Reading a nanobody's interface with the thioesterase YigI

An aspartate sits on a surface loop of our target, offering both a negative charge and a stretch of backbone for hydrogen bonding. The target is the medium/long-chain acyl-CoA thioesterase YigI from Parvibaculaceae, and the binder is a nanobody. Every structure and binding outcome here comes from a predictive model, and none has been measured.

The target sequence: MSPAATPAHDASPLAPIDTEKLDGELRRVADAVLGQPFTRLLGTRITEISAGTLTLAIDNRQDLSQQNGFIHGGVIGYLADNACAAVAGTMRPEGALGAVTAEYKINILRPAVGHTAVSRATIIRAGRSQSVTEARVSCITGTEEKLVAVALATISYLYP

The starting nanobody: QWQLVESGGGLVQAGGSLRLSCTASGRTIRRYAMGWYRQTAGNEREWVAFILGSGNTMYADSVKGRFTISRDNAKNTVYLQMNSLKPEDTAVYYCARVRFPSPDPSEADYWGQGTPVTVSS

Folding the sequences together gives this model.
């Protein structure tokens, strides 16, 4: 048996989720994220989604690079922003139509070097008007993962 | 097709323990927030506990330290372990899937049929 033979329930952590098995708010969020033309342009995928957590991933490629070959800071910012906003939708209050980023702050900690960038977002506090969310963006090469950015966001719910 | 079925209720003496189970059929609970509520005759449903998709838990003040919510995703089941039971815990206990973790029952989108618990003095 190769070391890569994982238990039947443990899919690759970088593989896209199977949205066919989702319903309710998780399905709504997944469809919204995957339906964005920008998601398709950048090749972003959802690798995990649950009530209160969400992970986006993107594979590195030359046209995502800045001039020194690192993943462009704008891509890192996009991964943080999109994940922070999307995770708020996983616990959406009754009557809310959607969610928008009111503000976020990002701290870049390291050059973004790796094969895959992942943005792991969580809800810190769910409110009826706003949620506070955070994202941790890492770059992965093989089994090595390095934190490259952290972000804190305020996400506003939209009501009729 | 999608159902939540509670079990494990019954009669118990004060100071005793019960474990309630809530098993889902038709759909998985694995990624979703789940909760327990309870209702006494003539009153509104009262929130008891939540468990989020992340595994984080929240409890009503009246049950903190005595009740524990947990989940077994392989069995598609949420549990409520109730220890140090008091006569005030007598109620029908309902399992729910919740959209938003709030004591307001309107934030639940699916309910079980309930399991009665009686705590005698």
């Amino acid at each position: 048996m190769s070391p890569a033979a994982t238990p039947a329930h443990d899919a690759s952590p970088l593989a896209p989720i199977d949205t066919e098995k989702l319903d309710g708010e998780l399905r709504r969020v997944a469809d919204a994220v995957l339906g964005q033309p920008f998601t398709r342009l950048l090749g972003t995928r959802i690798t995990e989604i649950s009530a209160g957590t969400l992970t986006l991933a993107i594979d590195n490629r030359q046209d995502l690079s800045q001039q020194n070959g690192f993943i462009h800071g704008g891509v890192i910012g996009y991964l943080a922003d999109n994940a922070c906003a999307a995770v708020a939708g996983t616990m959406r209050p009754e009557g809310a139509l959607g969610a928008v980023t009111a503000e976020y702050k990002i701290n870049i900690l390291r050059p973004a070097v790796g094969h895959t960038a992942v943005s792991r977002a969580t809800i810190i506090r769910a409110g009826r008007s706003q949620s506070v969310t955070e994202a941790r963006v890492s770059c992965i090469t093989g089994t090595e993962e390095k934190l490259v950015a952290v972000a804190l966001a305020t996400i506003s719910y939209l009501y009729p | 097709q999608w159902q939540l079925v509670e079990s494990g209720g019954g009669l118990v003496q004060a100071g005793g323990s019960l474990r309630l189970s809530c098993t889902a059929s038709g759909r998985t609970i694995r990624r979703y927030a789940m909760g327990w509520y309870r209702q006494t005759a003539g009153n509104e449903r009262e929130w008891v506990a939540f468990i989020l998709g992340s595994g984080n838990t929240m409890y009503a003040d009246s049950v903190k330290g005595r009740f524990t919510i947990s989940r077994d995703n392989a069995k598609n089941t949420v549990y409520l372990q109730m220890n140090s039971l008091k006569p005030e815990d007598t109620a029908v206990y309902y399992c729910a899937r919740v959209r938003f973790p709030s004591p307001d029952p309107s934030e639940a989108d699916y309910w079980g049929q309930g399991t009665p618990v009686t705590v005698s003095s």

Residues are numbered sequentially along each chain, without an antibody scheme. Our aspartate is target Asp23, and at the start it meets the binder's Arg27 and Tyr32 from CDR1 and Arg97 from CDR3. CDR2 touches target Ala51 and Met91, while CDR3 also reaches target Glu94 and Arg128. Each variant mutates the running best, initially this nanobody, and is compared with it.

We begin with Phe100→Gly/Glu107→Gly in CDR3, and predicted binding is weaker. Phe100 lay against two target segments, Arg92–Pro93 and Ala126–Arg128, while Glu107 bonded to the backbone of target Glu94 and paired with target Arg128. Glycine has no side chain for either job, and the model cannot place this variant reliably. We cannot say which loss matters more.

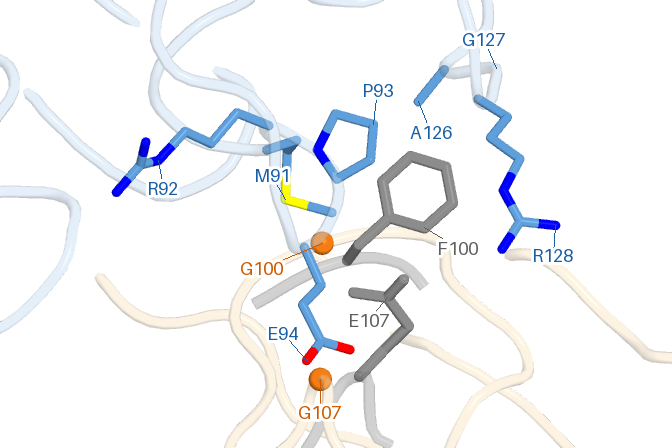
Phe100→Gly/Glu107→Gly, with old side chains in gray, new residues in orange, and target residues including Pro93, Glu94 and Arg128 in blue. The close-ups each come from a single predicted structure, whose polar contacts are dashed; a bond that most other predictions lack is treated as absent in the text.

Ser54→Asn, in CDR2, leaves predicted affinity about the same. The serine only grazed target Ala51 and Thr53, and the longer asparagine rests against that threonine. The added contact brings no clear benefit, so we keep the starting design.

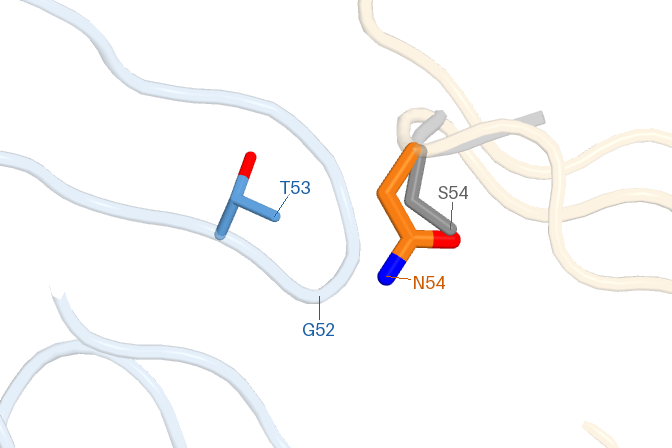
Ser54→Asn beside target Gly52 and Thr53.

With Ser54→Asn/Ser102→Gly/Pro105→Gly, predicted binding is stronger, and all three mutations enter the running best. Asn54 again meets target Thr53, and position 102 still has no lasting contact. Gly105, unlike the proline, makes a backbone hydrogen bond to target Arg128, and binder Trp2 gains a bond to target Asp23. Since Asn54 alone changed little, the glycines probably help, perhaps by letting CDR3 bend toward the target.

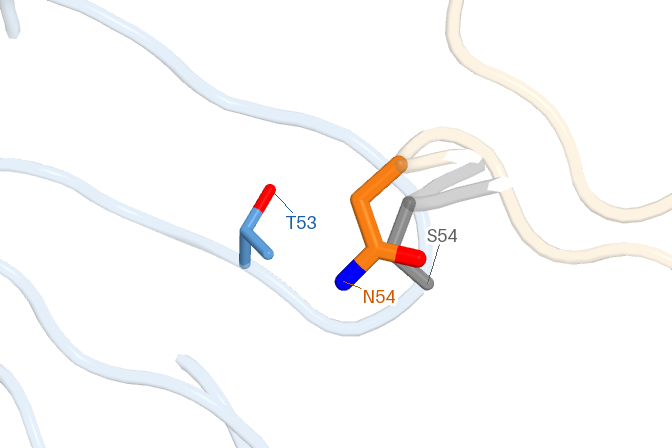
Ser54→Asn beside target Thr53.

Gly53→Pro/Pro103→Asp raises predicted affinity, and both mutations are carried forward. In CDR2, Pro53 trades glycine's backbone hydrogen bond with target Ala51 for packing against target Ser50 and Ala51. In CDR3, Asp103 forms a salt bridge with target Arg125, where proline had no stable partner. Either change could account for the gain.

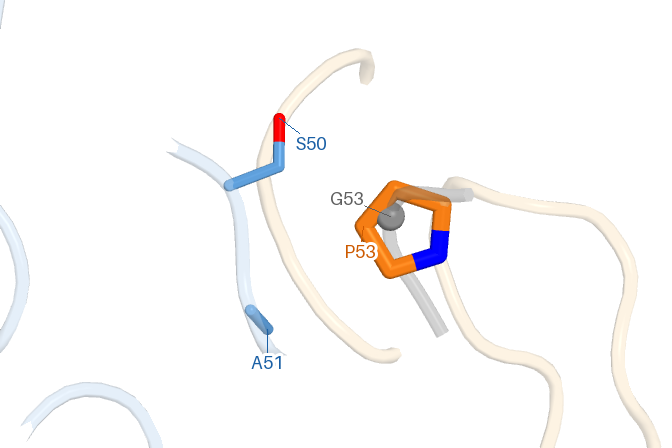
Gly53→Pro beside target Ser50 and Ala51.

Arg99→Thr makes the nanobody less likely to bind, by the model. This CDR3 arginine lay along target Glu25, formed a salt bridge with target Glu94 and bonded to the backbone of target Arg92. Threonine, short and neutral, merely brushes target Met91 and Arg92. New packing elsewhere apparently cannot replace the arginine's reach and charge.

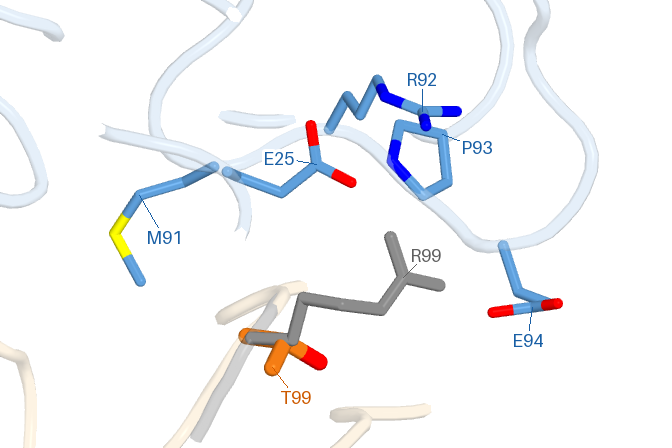
Arg99→Thr among target Glu25, Arg92 and Glu94.

For Arg97→Leu/Gly105→Pro, predicted affinity is lower. Leucine cannot keep Arg97's salt bridge with target Asp23, and restoring proline at 105 removes the backbone bond to target Arg128. CDR3 thus gives up polar links in separate parts of the site, and both losses may contribute.

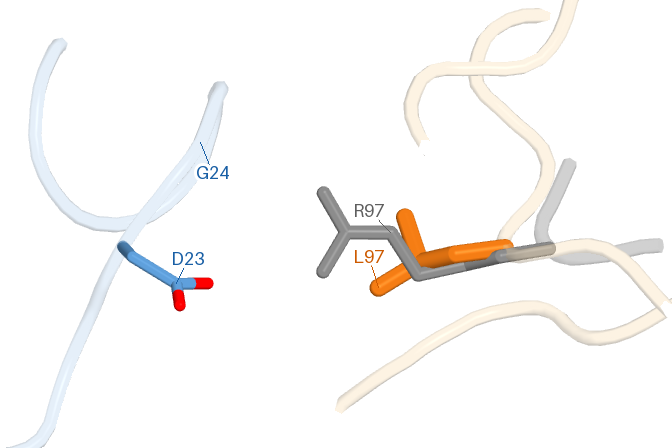
Arg97→Leu near target Asp23 and Gly24.

Next comes Arg31→Tyr/Pro53→Gly/Phe100→Tyr, which weakens predicted binding. In CDR1, Tyr31 preserves the arginine's packing but loses its salt bridge with target Glu48 and its bond to the backbone of target Ile49. Gly53 swaps proline's packing for the earlier backbone bond. Tyr100 gains a bond to the backbone of target Arg128 but leaves target Arg92. The lost charge pair is a plausible cause, though it is not isolated here.

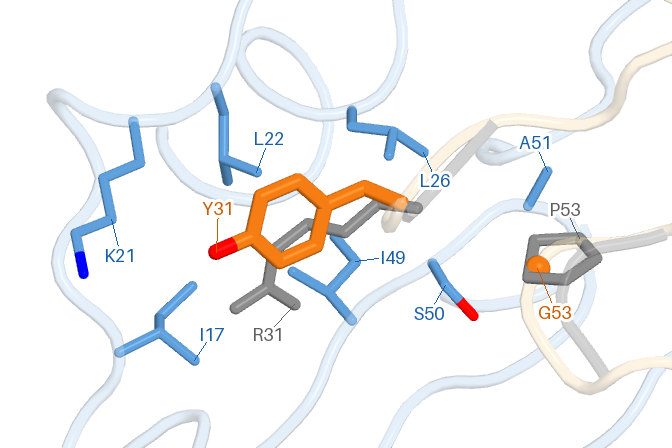
Arg31→Tyr/Pro53→Gly near target Leu22, Leu26, Ser50 and Ala51.

Tyr32→Phe makes predicted binding far weaker, although only a hydroxyl is removed. The CDR1 tyrosine hydrogen-bonded to both the side chain and the backbone of target Asp23, and leaned on target Leu26. Phenylalanine hardly reaches the aspartate, and binder Trp2 and Arg97 lose their links to it too. That suggests the hydroxyl organizes this whole corner of the interface.

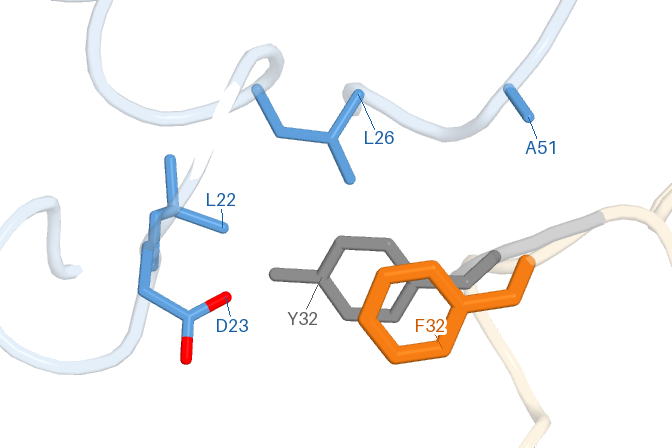
Tyr32→Phe beside target Asp23 and Leu26.

Predicted affinity falls sharply with Asn54→Thr/Arg97→Tyr. Asn54 has no persistent target contact in the running best, whereas Arg97 pairs with target Asp23, a salt bridge that neutral tyrosine cannot make. The model finds no dependable arrangement for this variant, and either mutation could be responsible.

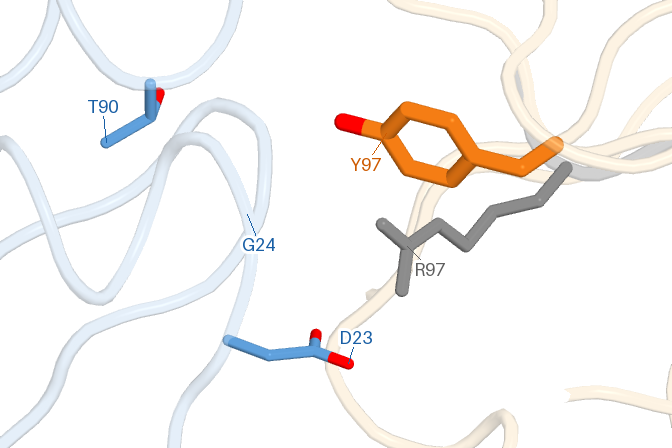
Arg97→Tyr near target Asp23, Gly24 and Thr90, with the variant laid onto the earlier design's pose.

By the model, Arg31→Tyr/Pro53→Leu is much less likely to bind. The arginine paired with target Glu48, and the proline fitted against target Ser50 and Ala51. The new complex is too uncertain to read contacts from, but tyrosine lacks the charge, and leucine may be too bulky for the proline's place.

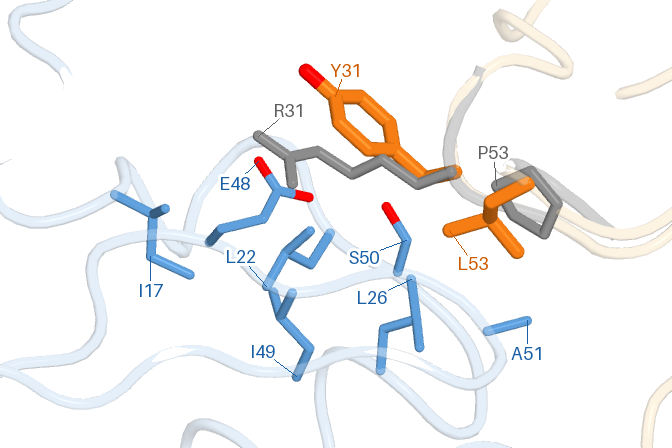
Arg31→Tyr/Pro53→Leu near target Glu48, Ser50 and Ala51, with the variant laid onto the earlier design's pose.

Tyr32→Lys/Arg99→Ser/Phe100→Ser gives far lower predicted affinity. It removes the hydroxyl that held target Asp23, the charge that met target Glu94 and the ring that covered target Pro93. No trustworthy pose emerges. The result agrees with the single mutations at 32 and 99, without telling us Phe100's own share.

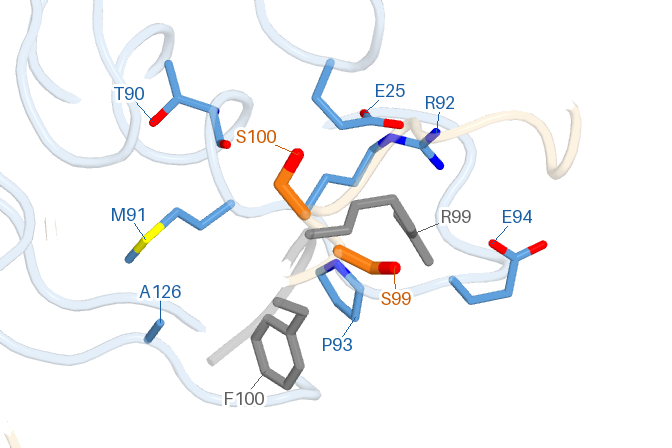
Arg99→Ser/Phe100→Ser near target Glu25, Pro93 and Glu94, with the variant laid onto the earlier design's pose.

With Asn54→Leu, predicted binding is much weaker, and the model cannot settle on a placement. The asparagine had no steady hold on the target, so the contacts do not explain this. Perhaps a small polar residue suits the shape of CDR2 better than a hydrophobic one does.

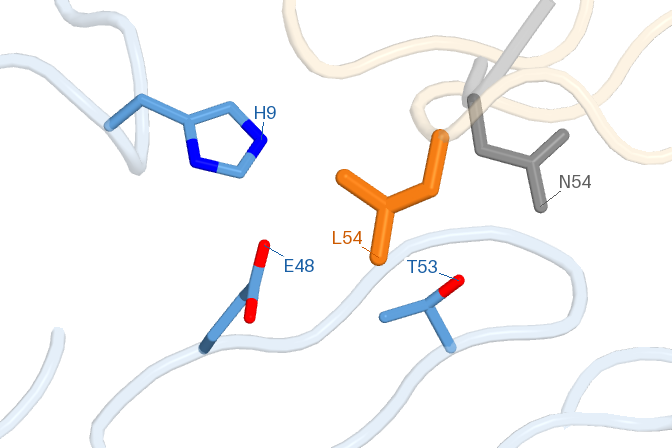
Asn54→Leu with target His9, Glu48 and Thr53.

Asn54→Ser/Glu107→Phe lowers predicted affinity. Neither residue at 54 engages the target. Phe107 still touches target Glu94, but loses the bond to its backbone and the salt bridge with target Arg128, while binder Arg99 and Phe100 also shed contacts. Serine and asparagine performed alike earlier, so position 107 is the likelier cause.

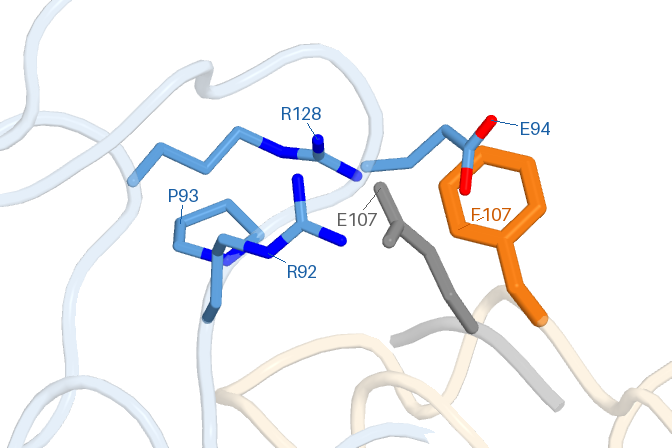
Glu107→Phe near target Pro93, Glu94 and Arg128.

Ile29→Phe, in CDR1, strengthens predicted binding and joins the running best. Neither side chain makes sustained contact with the target, so the effect seems indirect, perhaps a reshaping of the loop. Binder Arg27 and Thr28 now lie against target Lys21, while binder Trp2 and Arg27 let go of target Asp23. Apparently not every link to that aspartate is needed.

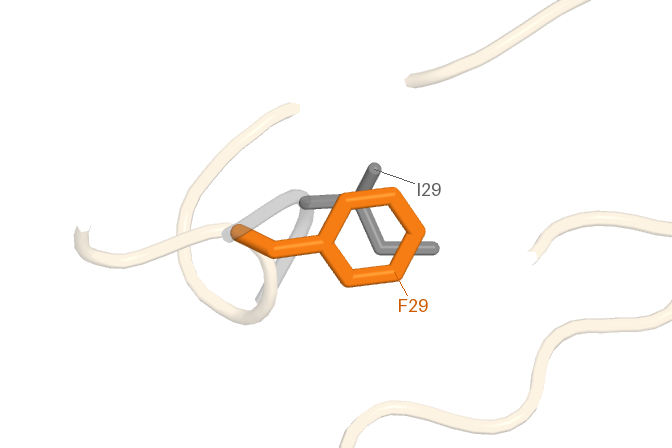
Ile29→Phe, with no target residue close enough to be drawn.

The model finds Asp104→Trp less likely to bind. Old and new side chains alike only skim target Arg128, but neighboring Gly105 loses its bond to that residue, and binder Arg99 loses its bond to the backbone of target Arg92. The large ring may disturb the conformation of CDR3.

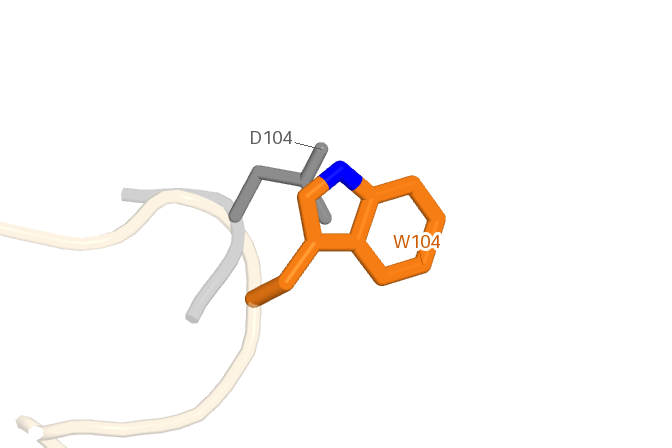
Asp104→Trp, with no target residue near enough to appear.

After Arg99→Tyr, predicted affinity is far lower. In the running best, the arginine lies against target Glu25 and Glu94, its salt bridge now going to the former. With tyrosine the nanobody shifts position, leaving that side chain in glancing contact with target Thr141. As with threonine, a neutral residue seems a poor match for this acidic patch.

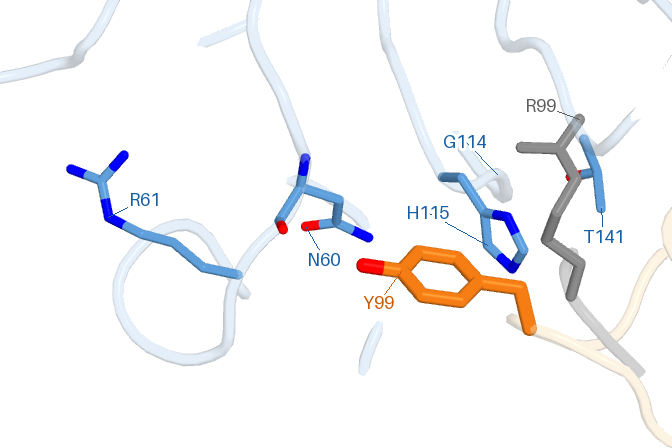
Arg99→Tyr near target Asn60, His115 and Thr141, with the old binder laid onto the new pose.

Arg31→Tyr/Gly105→Ala greatly weakens predicted binding. Arg31 held target Glu48 and the backbone of target Ile49, and Gly105 bonded to target Arg128. The model gives no reliable geometry for the replacements. Tyrosine removes a charge and alanine may restrict the loop's backbone, but we cannot separate their effects.

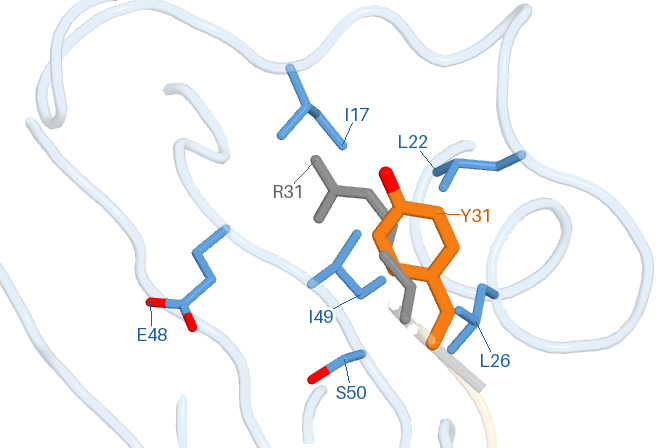
Arg31→Tyr near target Leu26, Glu48 and Ile49.

The best design overall carries Ile29→Phe/Gly53→Pro/Ser54→Asn/Ser102→Gly/Pro103→Asp/Pro105→Gly. Its predicted binding is far stronger than the start's, and the model is confident of its interface.

Its sequence: QWQLVESGGGLVQAGGSLRLSCTASGRTFRRYAMGWYRQTAGNEREWVAFILPNGNTMYADSVKGRFTISRDNAKNTVYLQMNSLKPEDTAVYYCARVRFPGDDGSEADYWGQGTPVTVSS

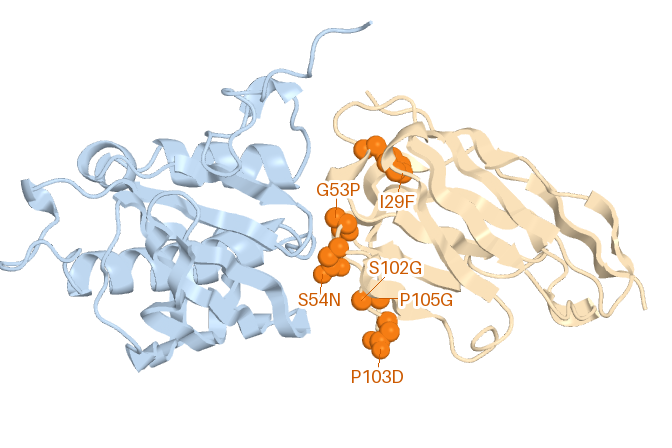
The whole final complex, with the target in pale blue, the binder in pale orange and side chains that differ from the start as orange spheres.

So what does this target want from a binder? The predictions favor a tyrosine at 32, whose hydroxyl holds target Asp23, and a long, positive arginine at 99 beside target Glu25 and Glu94. Single mutations support both. Evidence from combined mutations also favors arginines at 31 and 97 for target Glu48 and Asp23, a phenylalanine at 100 over target Pro93, and a glutamate at 107 for target Arg128.

Around that core, the model prefers a compact proline at 53 together with an aspartate at 103, flexible glycines at 102 and 105, and phenylalanine at 29. It disfavors removing the hydroxyl at 32, neutralizing the charged anchors, and putting leucine at 54 or tryptophan at 104, even though those two positions scarcely meet the target.